# Side-chain replacements in a minibinder against WhiG

The target is the RNA polymerase sigma factor WhiG from Brachyspira.

Target sequence: MKDKDKIPNITNENEQEYWLEFKKTLSTNIKTAFIIKYSPLVKYVASKIYVNMEFHKRIEFQDLIGFASFALTDAIDKYNPNRDIKFKTYAIARIKDVIREELRRLD

Starting binder sequence: SRIFRLVRLLARPVLDEVEGKGYTIEEIVEKFEKYLKKNISPDNDWFAEFLVKNVKEYLRRASQ

Predicted complex (target, then binder):
């Protein structure tokens, strides 16, 4: 009852099982667990892009975090766990693409 | 906006608990902080801070 409202603990050992369950159920609790688990990718990619930005752009680091966080959620929705590519690799590429697209739109 | 969709998703248990009960924004934010401490590793405190900032903004816009 109260336990079904809890975010599952996704480990390296059970991650594939949760990917498969997520693709079948679209559980928001599973999606939340993946967002939390992979949130370090958000900061990692956003930081790499932010240090290379020109100063005269009026973009705050928080804006990049927002774009990257959205990109992570989109990557979770679209990731195919049956392919021979790790989610981390897939997600990093997706986050970079989304941030670059959003930056172009702001100009 | 897209970030507010993320905030609603991640804060849903707290938002559902407080809906219609007359809590102030400050009280809701405090409940959300306690929730995040249980679910987000201390090594990831930056993400918790990011979520708290955006749930506060979400609630302020919803009150207009």
């Amino acid at each position: 009852m109260k336990d079904k409202d809890k975010i599952p603990n996704i480990t390296n050992e059970n991650e594939q099982e949760y990917w498969l369950e997520f693709k079948k159920t679209l559980s928001t609790n599973i999606k939340t667990a993946f967002i939390i688990k992979y949130s370090p990718l958000v900061k990692y990619v956003a930081s790499k892009i932010y240090v290379n930005m020109e100063f005269h752009k009026r973009i705050e680091f928080q804006d990049l975090i927002g774009f990257a966080s959205f990109a992570l959620t989109d990557a979770i929705d679209k990731y195919n766990p049956n392919r021979d590519i790790k989610f981390k690799t897939y997600a990093i590429a997706r986050i970079k693409d989304v941030i670059r697209e959003e930056l172009r739109r702001l100009d | 906006s897209r970030i507010f969709r993320l905030v609603r998703l991640l804060a849903r248990p707290v938002l559902d608990e407080v809906e219609g009960k007359g809590y102030t924004i400050e009280e809701i934010v405090e409940k959300f902080e306690k929730y995040l401490k249980k679910n987000i590793s201390p090594d990831n405190d930056w993400f918790a801070e990011f979520l708290v900032k955006n749930v506060k903004e979400y609630l302020r816009r919803a009150s207009q």

All structures and effects reported here come from computational prediction, not measurement.

## 1. Arg2Glu and Leu6Tyr

Given Arg2Glu and Leu6Tyr, the variant is expected to bind far more weakly than the starting design, the initial reference. In the reference, binder Arg2 lies against target Phe70 and forms a salt bridge with target Glu102, while binder Leu6 meets target Ile35. The variant cannot be placed reliably. Charge repulsion and crowding by the tyrosine ring are both plausible causes.

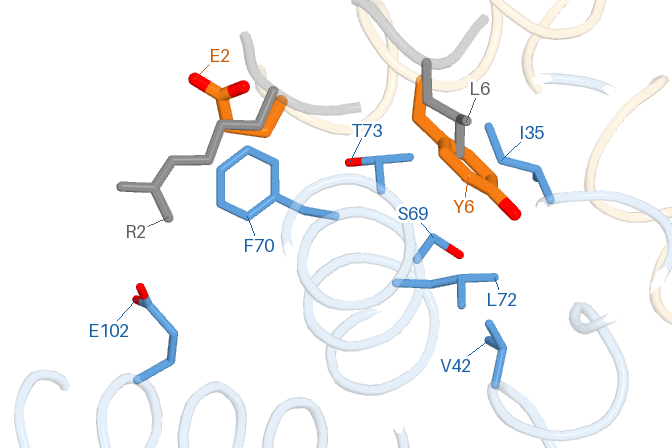
Leu6Tyr and Arg2Glu, with old side chains in gray, new ones in orange and target residues, including Ile35, Phe70 and Glu102, in blue. Only one of the repeated predictions is pictured each time, with dashes for its possible hydrogen bonds; only those that persist from model to model count as bonds in the text.

## 2. Leu9Arg and Ile40Val

The predicted effect of Leu9Arg and Ile40Val is much weaker binding. Leu9, on binder helix 1, originally rests against target Thr28 and Lys31, and binder loop residue Ile40 covers target Ile36. No dependable complex emerges for the variant. Adding charge at one nonpolar contact and shortening another may undermine the packing.

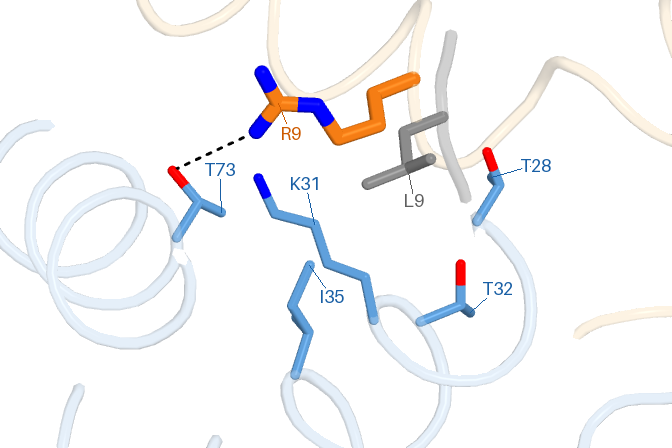
Leu9Arg with target Thr28, Lys31, Thr32 and Ile35.

## 3. Tyr35Phe and Asp45Asn

As modelled, introducing Tyr35Phe and Asp45Asn into the binder strengthens binding. On helix 2, Tyr35 only grazes target Ile7, whereas Phe35 settles against it. Losing the hydroxyl may suit this aliphatic neighbour. Binder position 45 has no lasting target contact before or after, but could contribute indirectly. Both replacements enter the reference.

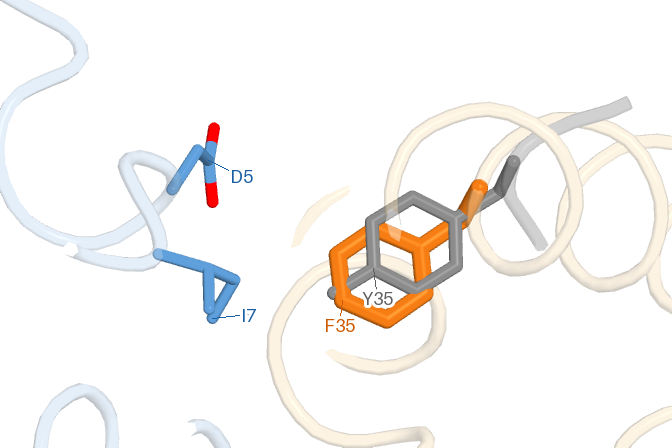
Tyr35Phe beside target Asp5 and Ile7.

## 4. Leu10Met, Phe35Met, Phe47Tyr and Phe50Ile

In silico, Leu10Met, Phe35Met, Phe47Tyr and Phe50Ile together should lower affinity. Binder Met10 adds target Ile36 to its contacts, while Met35 and Ile50 retain target Ile7 and Ile65, respectively. Binder Tyr47 leaves target Ile35, reaching target Val42 and hydrogen bonding to target Ser69. Elsewhere, binder Leu9 loses target Thr28 and binder Trp46 loses target Val42. The disturbed packing may outweigh the new hydrogen bond, and the reference stands.

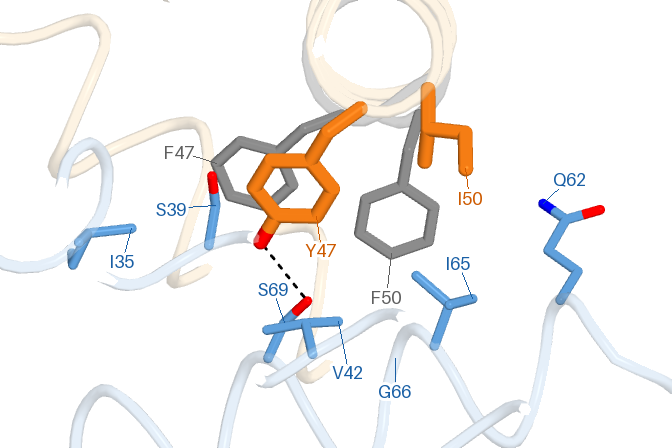
Phe47Tyr and Phe50Ile among target Ile35, Ser39, Val42, Ile65 and Ser69.

## 5. Arg2His and Asn44Glu

Judged against the reference, Arg2His with Asn44Glu confers essentially no change in predicted binding. Binder His2 keeps target Phe70 but lacks the salt bridge to target Glu102. Binder position 44 exchanges a hydrogen bond to target Ser39 for packing against target Pro40, and binder Phe50 gains target Gln62. Either the lost polar contacts matter little or the gains offset them. This step is not carried forward.

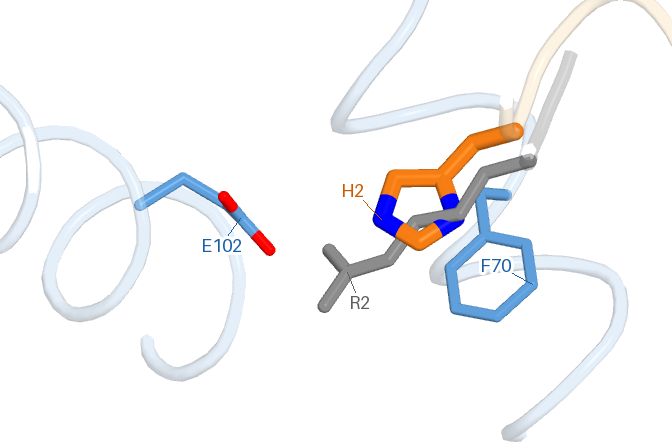
Arg2His with target Phe70 and Glu102.

## 6. Arg2His, Leu10Met, Thr24Ser and Asp43Glu

Given Arg2His, Leu10Met, Thr24Ser and Asp43Glu, the variant is expected to surpass the reference in binding. Met10 keeps leucine's contacts with target Thr32 and Ile35 and extends to Ile36, as a longer, flexible nonpolar chain can. Binder residues 2, 24 and 43 make no persistent contact in this variant, and binder Asn44 loses its hydrogen bond to target Ser39. Methionine is a plausible contributor, but it is not tested alone and also appears in the unfavorable step 4. All four replacements join the reference.

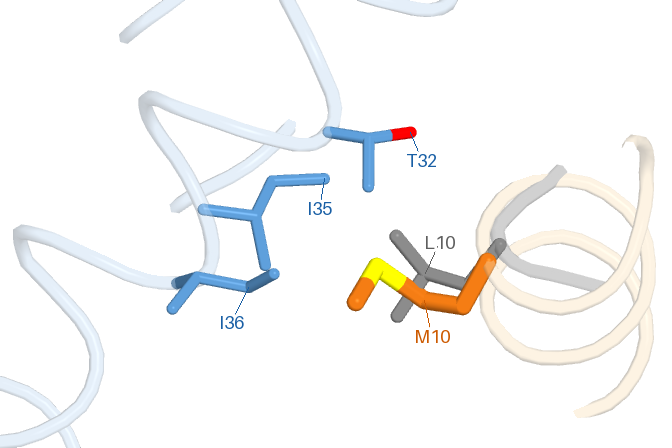
Leu10Met with target Thr32, Ile35 and Ile36.

## 7. Ser1Leu, Leu9Ile, Phe35Met and Asn39Ser

The computed effect of Ser1Leu, Leu9Ile, Phe35Met and Asn39Ser is that binding gets much weaker. Binder Ile9 holds target Lys31 but loses target Thr28, perhaps because branching nearer the backbone changes its reach. Binder Met35 and Ser39 still meet target Ile7, and position 1 stays unengaged. The one lost contact may not explain so large a decline.

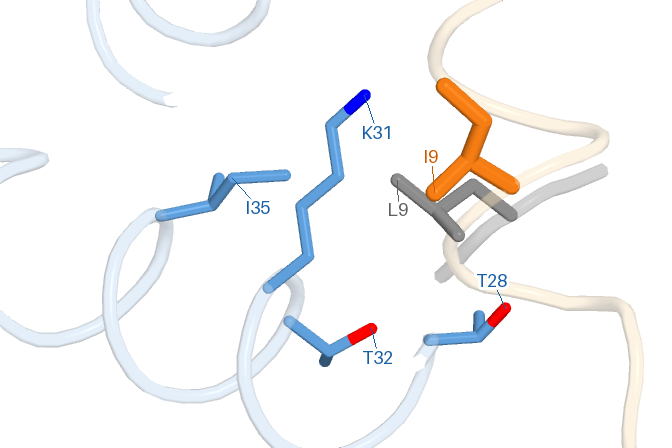
Leu9Ile with target Thr28, Lys31, Thr32 and Ile35.

## 8. Met10Val and Phe50Glu

In the prediction, placing Met10Val and Phe50Glu in the binder greatly weakens binding. In the reference, Met10 spans target Thr32, Ile35 and Ile36, and Phe50 covers target Ile65 and Gly66. The variant's position on the target is uncertain. Valine is probably too short for the first patch, and a carboxylate is costly to bury against the second.

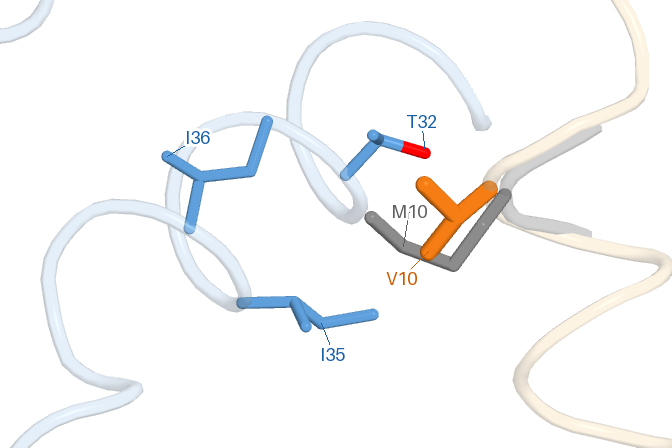
Met10Val with target Thr32, Ile35 and Ile36.

## 9. Ile3Val, Phe35Tyr, Asn44Pro and Arg61Ala

In silico, Ile3Val, Phe35Tyr, Asn44Pro and Arg61Ala should lower affinity sharply. Binder position 3 remains marginal, Tyr35 keeps target Ile7, and position 61 stays out of steady contact. Pro44 loses a glancing contact with target Pro40. Binder Leu9 shifts from target Thr28 to Ile35, and binder Trp46 releases target Val42. Proline may distort the loop leading into helix 3, although this step cannot isolate that effect.

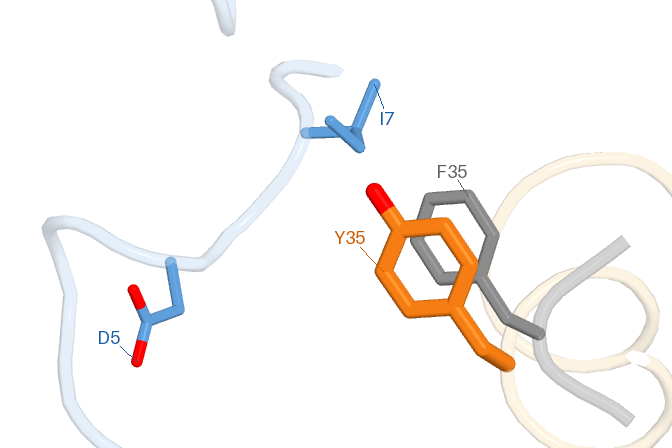
Phe35Tyr beside target Asp5 and Ile7.

## 10. Leu6Lys and Leu9Asn

Judged against the reference, Leu6Lys with Leu9Asn confers greatly diminished predicted binding. The two binder leucines ordinarily cover target Ile35, Thr28 and Lys31, and no trustworthy arrangement is found without them. Charged or polar groups presumably spoil the nonpolar face of helix 1.

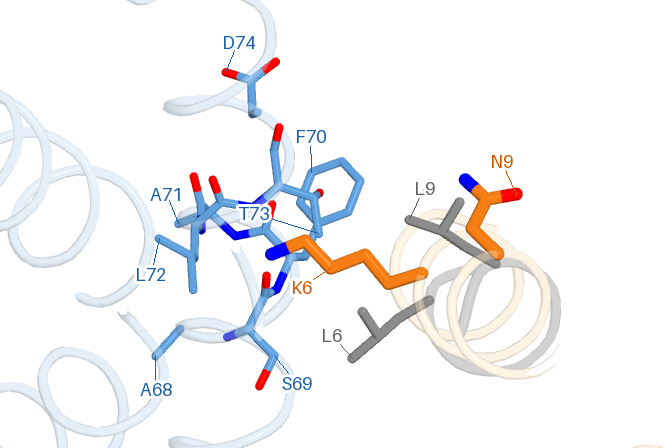
Leu6Lys and Leu9Asn, superimposed on the reference pose, with target residues Ala68 through Asp74.

## 11. Leu6Phe, Asn44Thr, Phe47Val and Phe50Arg

Given Leu6Phe, Asn44Thr, Phe47Val and Phe50Arg, the variant is expected to fall far short of the reference in binding. The binder loses the Phe47 ring from target Ile35 and Ser39 and the Phe50 ring from target Ile65 and Gly66, while gaining bulk at position 6. These changes probably matter more than replacing the peripheral Asn44, but the complex is too uncertain to confirm this.

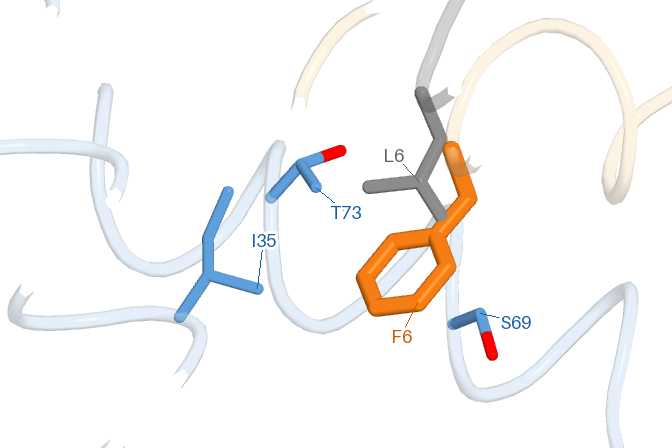
Leu6Phe with target Ile35, Ser69 and Thr73.

## 12. Ser1Asn and Met10Ala

The expected effect of Ser1Asn and Met10Ala is much weaker binding. Binder Ala10 merely brushes target Thr32 and no longer reaches Ile35 or Ile36. Binder Leu9 gains a backbone hydrogen bond to target Thr32, while binder Trp46 loses target Ser39. Since position 1 has no stable contact either way, the missing methionine side chain is the likelier cause.

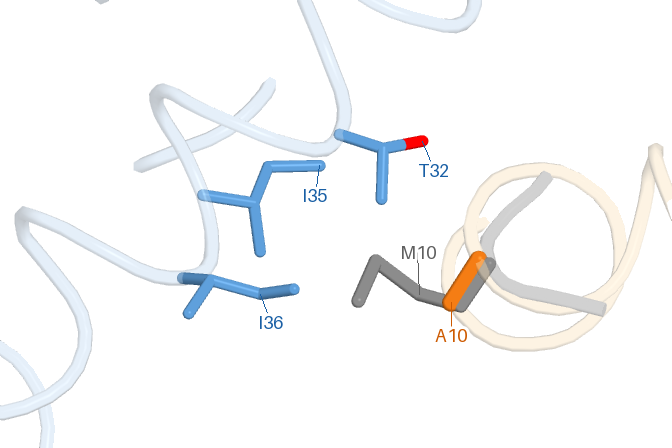
Met10Ala with target Thr32, Ile35 and Ile36.

## 13. Ala11Asn and Asn44Ser

As computed, Ala11Asn and Asn44Ser in the binder severely weaken binding. Hydrogen bonds appear from binder Ser44 to target Ser39 and from binder Lys53 to target Gln62, yet binder Leu6 loses target Ile35. Position 11 does not engage the target, but asparagine favors helices less than alanine and may unsettle helix 1. As in step 4, added hydrogen bonds do not ensure a better prediction.

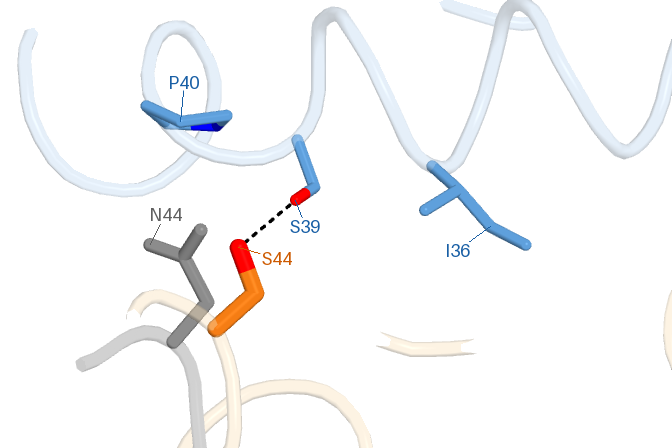
Asn44Ser with target Ile36, Ser39 and Pro40.

## 14. Asn44Glu and Ala48Val

In silico, Asn44Glu with Ala48Val should raise affinity. Where binder Asn44 only skims target Pro40, Glu44 lies against it, plausibly through its extra methylene. Val48 has no steady target contact but might improve packing within the binder. Asn44Glu also occurs in the neutral step 5, so its value may depend on context. Both replacements pass into the reference.

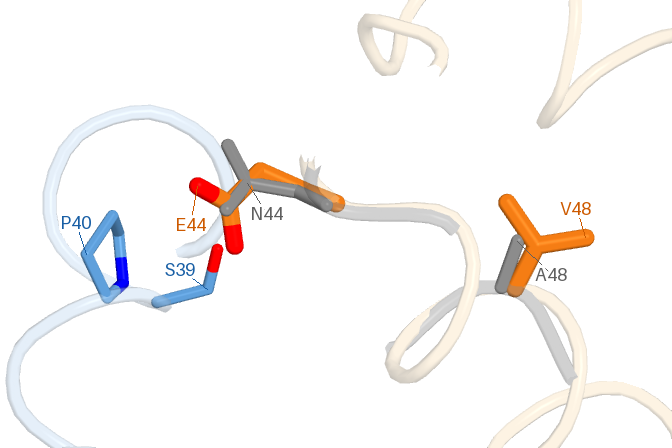
Asn44Glu and Ala48Val with target Ser39 and Pro40.

## 15. Arg5Asp and Asp16Glu

Judged against the reference, Arg5Asp with Asp16Glu confers improved predicted binding. Direct contacts do not explain this: binder position 5 remains unengaged, and Glu16 approaches the like charge of target Asp5. However, binder Arg12 regains a hydrogen bond to target Thr28 and binder Pro13 meets target Met1, suggesting a small adjustment of helix 1. This variant becomes the reference.

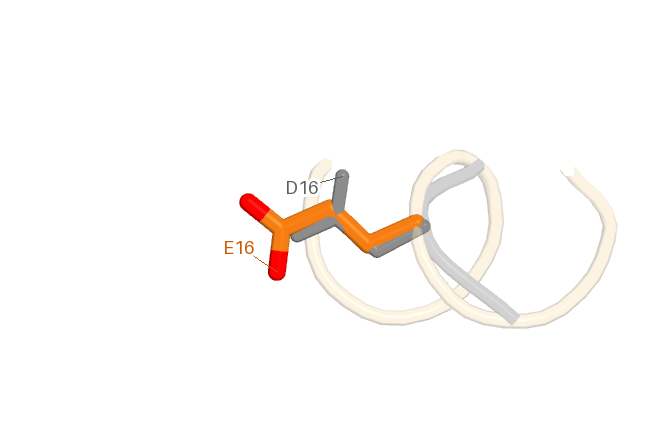
Asp16Glu, with no target residue near enough to be drawn.

## 16. His2Tyr, Asn39Ala, Phe47Lys and Phe50Ile

Given His2Tyr, Asn39Ala, Phe47Lys and Phe50Ile, the variant is expected to bind far less well than the reference. There, binder His2 meets target Phe70, binder Asn39 meets target Ile7, and the two phenylalanines cover target Ile35, Ser39, Ile65 and Gly66. No reliable binding mode results for the variant. Lysine's charge beside target Ile35 is a plausible culprit, though the other replacements may contribute.

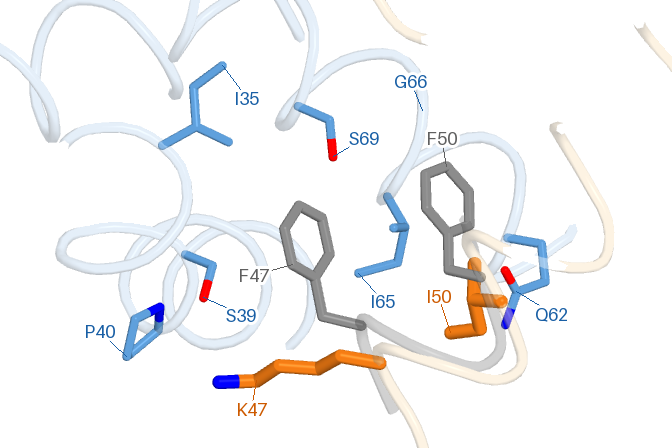
Phe47Lys and Phe50Ile, superimposed on the reference pose, with target Ile35, Ser39, Ile65 and Gly66.

## The resulting design and what WhiG favors

The best design is that of step 15, with a confidently modelled interface and far better predicted binding than the start. It carries Arg2His, Arg5Asp, Leu10Met, Asp16Glu, Thr24Ser, Tyr35Phe, Asp43Glu, Asn44Glu, Asp45Asn and Ala48Val.

Final binder sequence: SHIFDLVRLMARPVLEEVEGKGYSIEEIVEKFEKFLKKNISPEENWFVEFLVKNVKEYLRRASQ

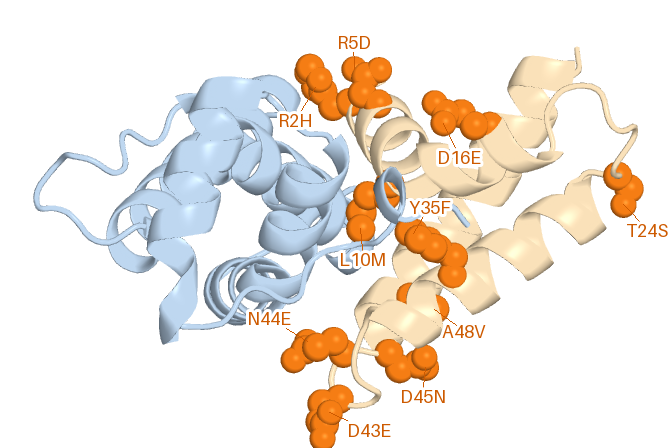
The final complex, with the target in pale blue, the binder in pale orange and side chains differing from the start as orange spheres.

The predictions favor nonpolar coverage of the target's helical surface around Ile35 and Ile36, supplied by binder Leu6, Leu9, Ile40 and a long side chain, preferably methionine, at position 10. The binder's aromatic Trp46, Phe47 and Phe50 extend this coverage across target Ser39, Val42, Lys43, Ile65 and Gly66. At the edges, the favored combinations place binder Phe35 against target Met1 and Ile7, and binder Glu44 against target Pro40.

The salt bridge to target Glu102 and the hydrogen bond to target Ser39 appear dispensable. The predictions disfavor combinations that shorten binder position 10, put polar, charged or aromatic residues at position 6, replace Leu9, or exchange the phenylalanines at positions 47 and 50. Because every step combines replacements, each of these positional preferences remains an inference.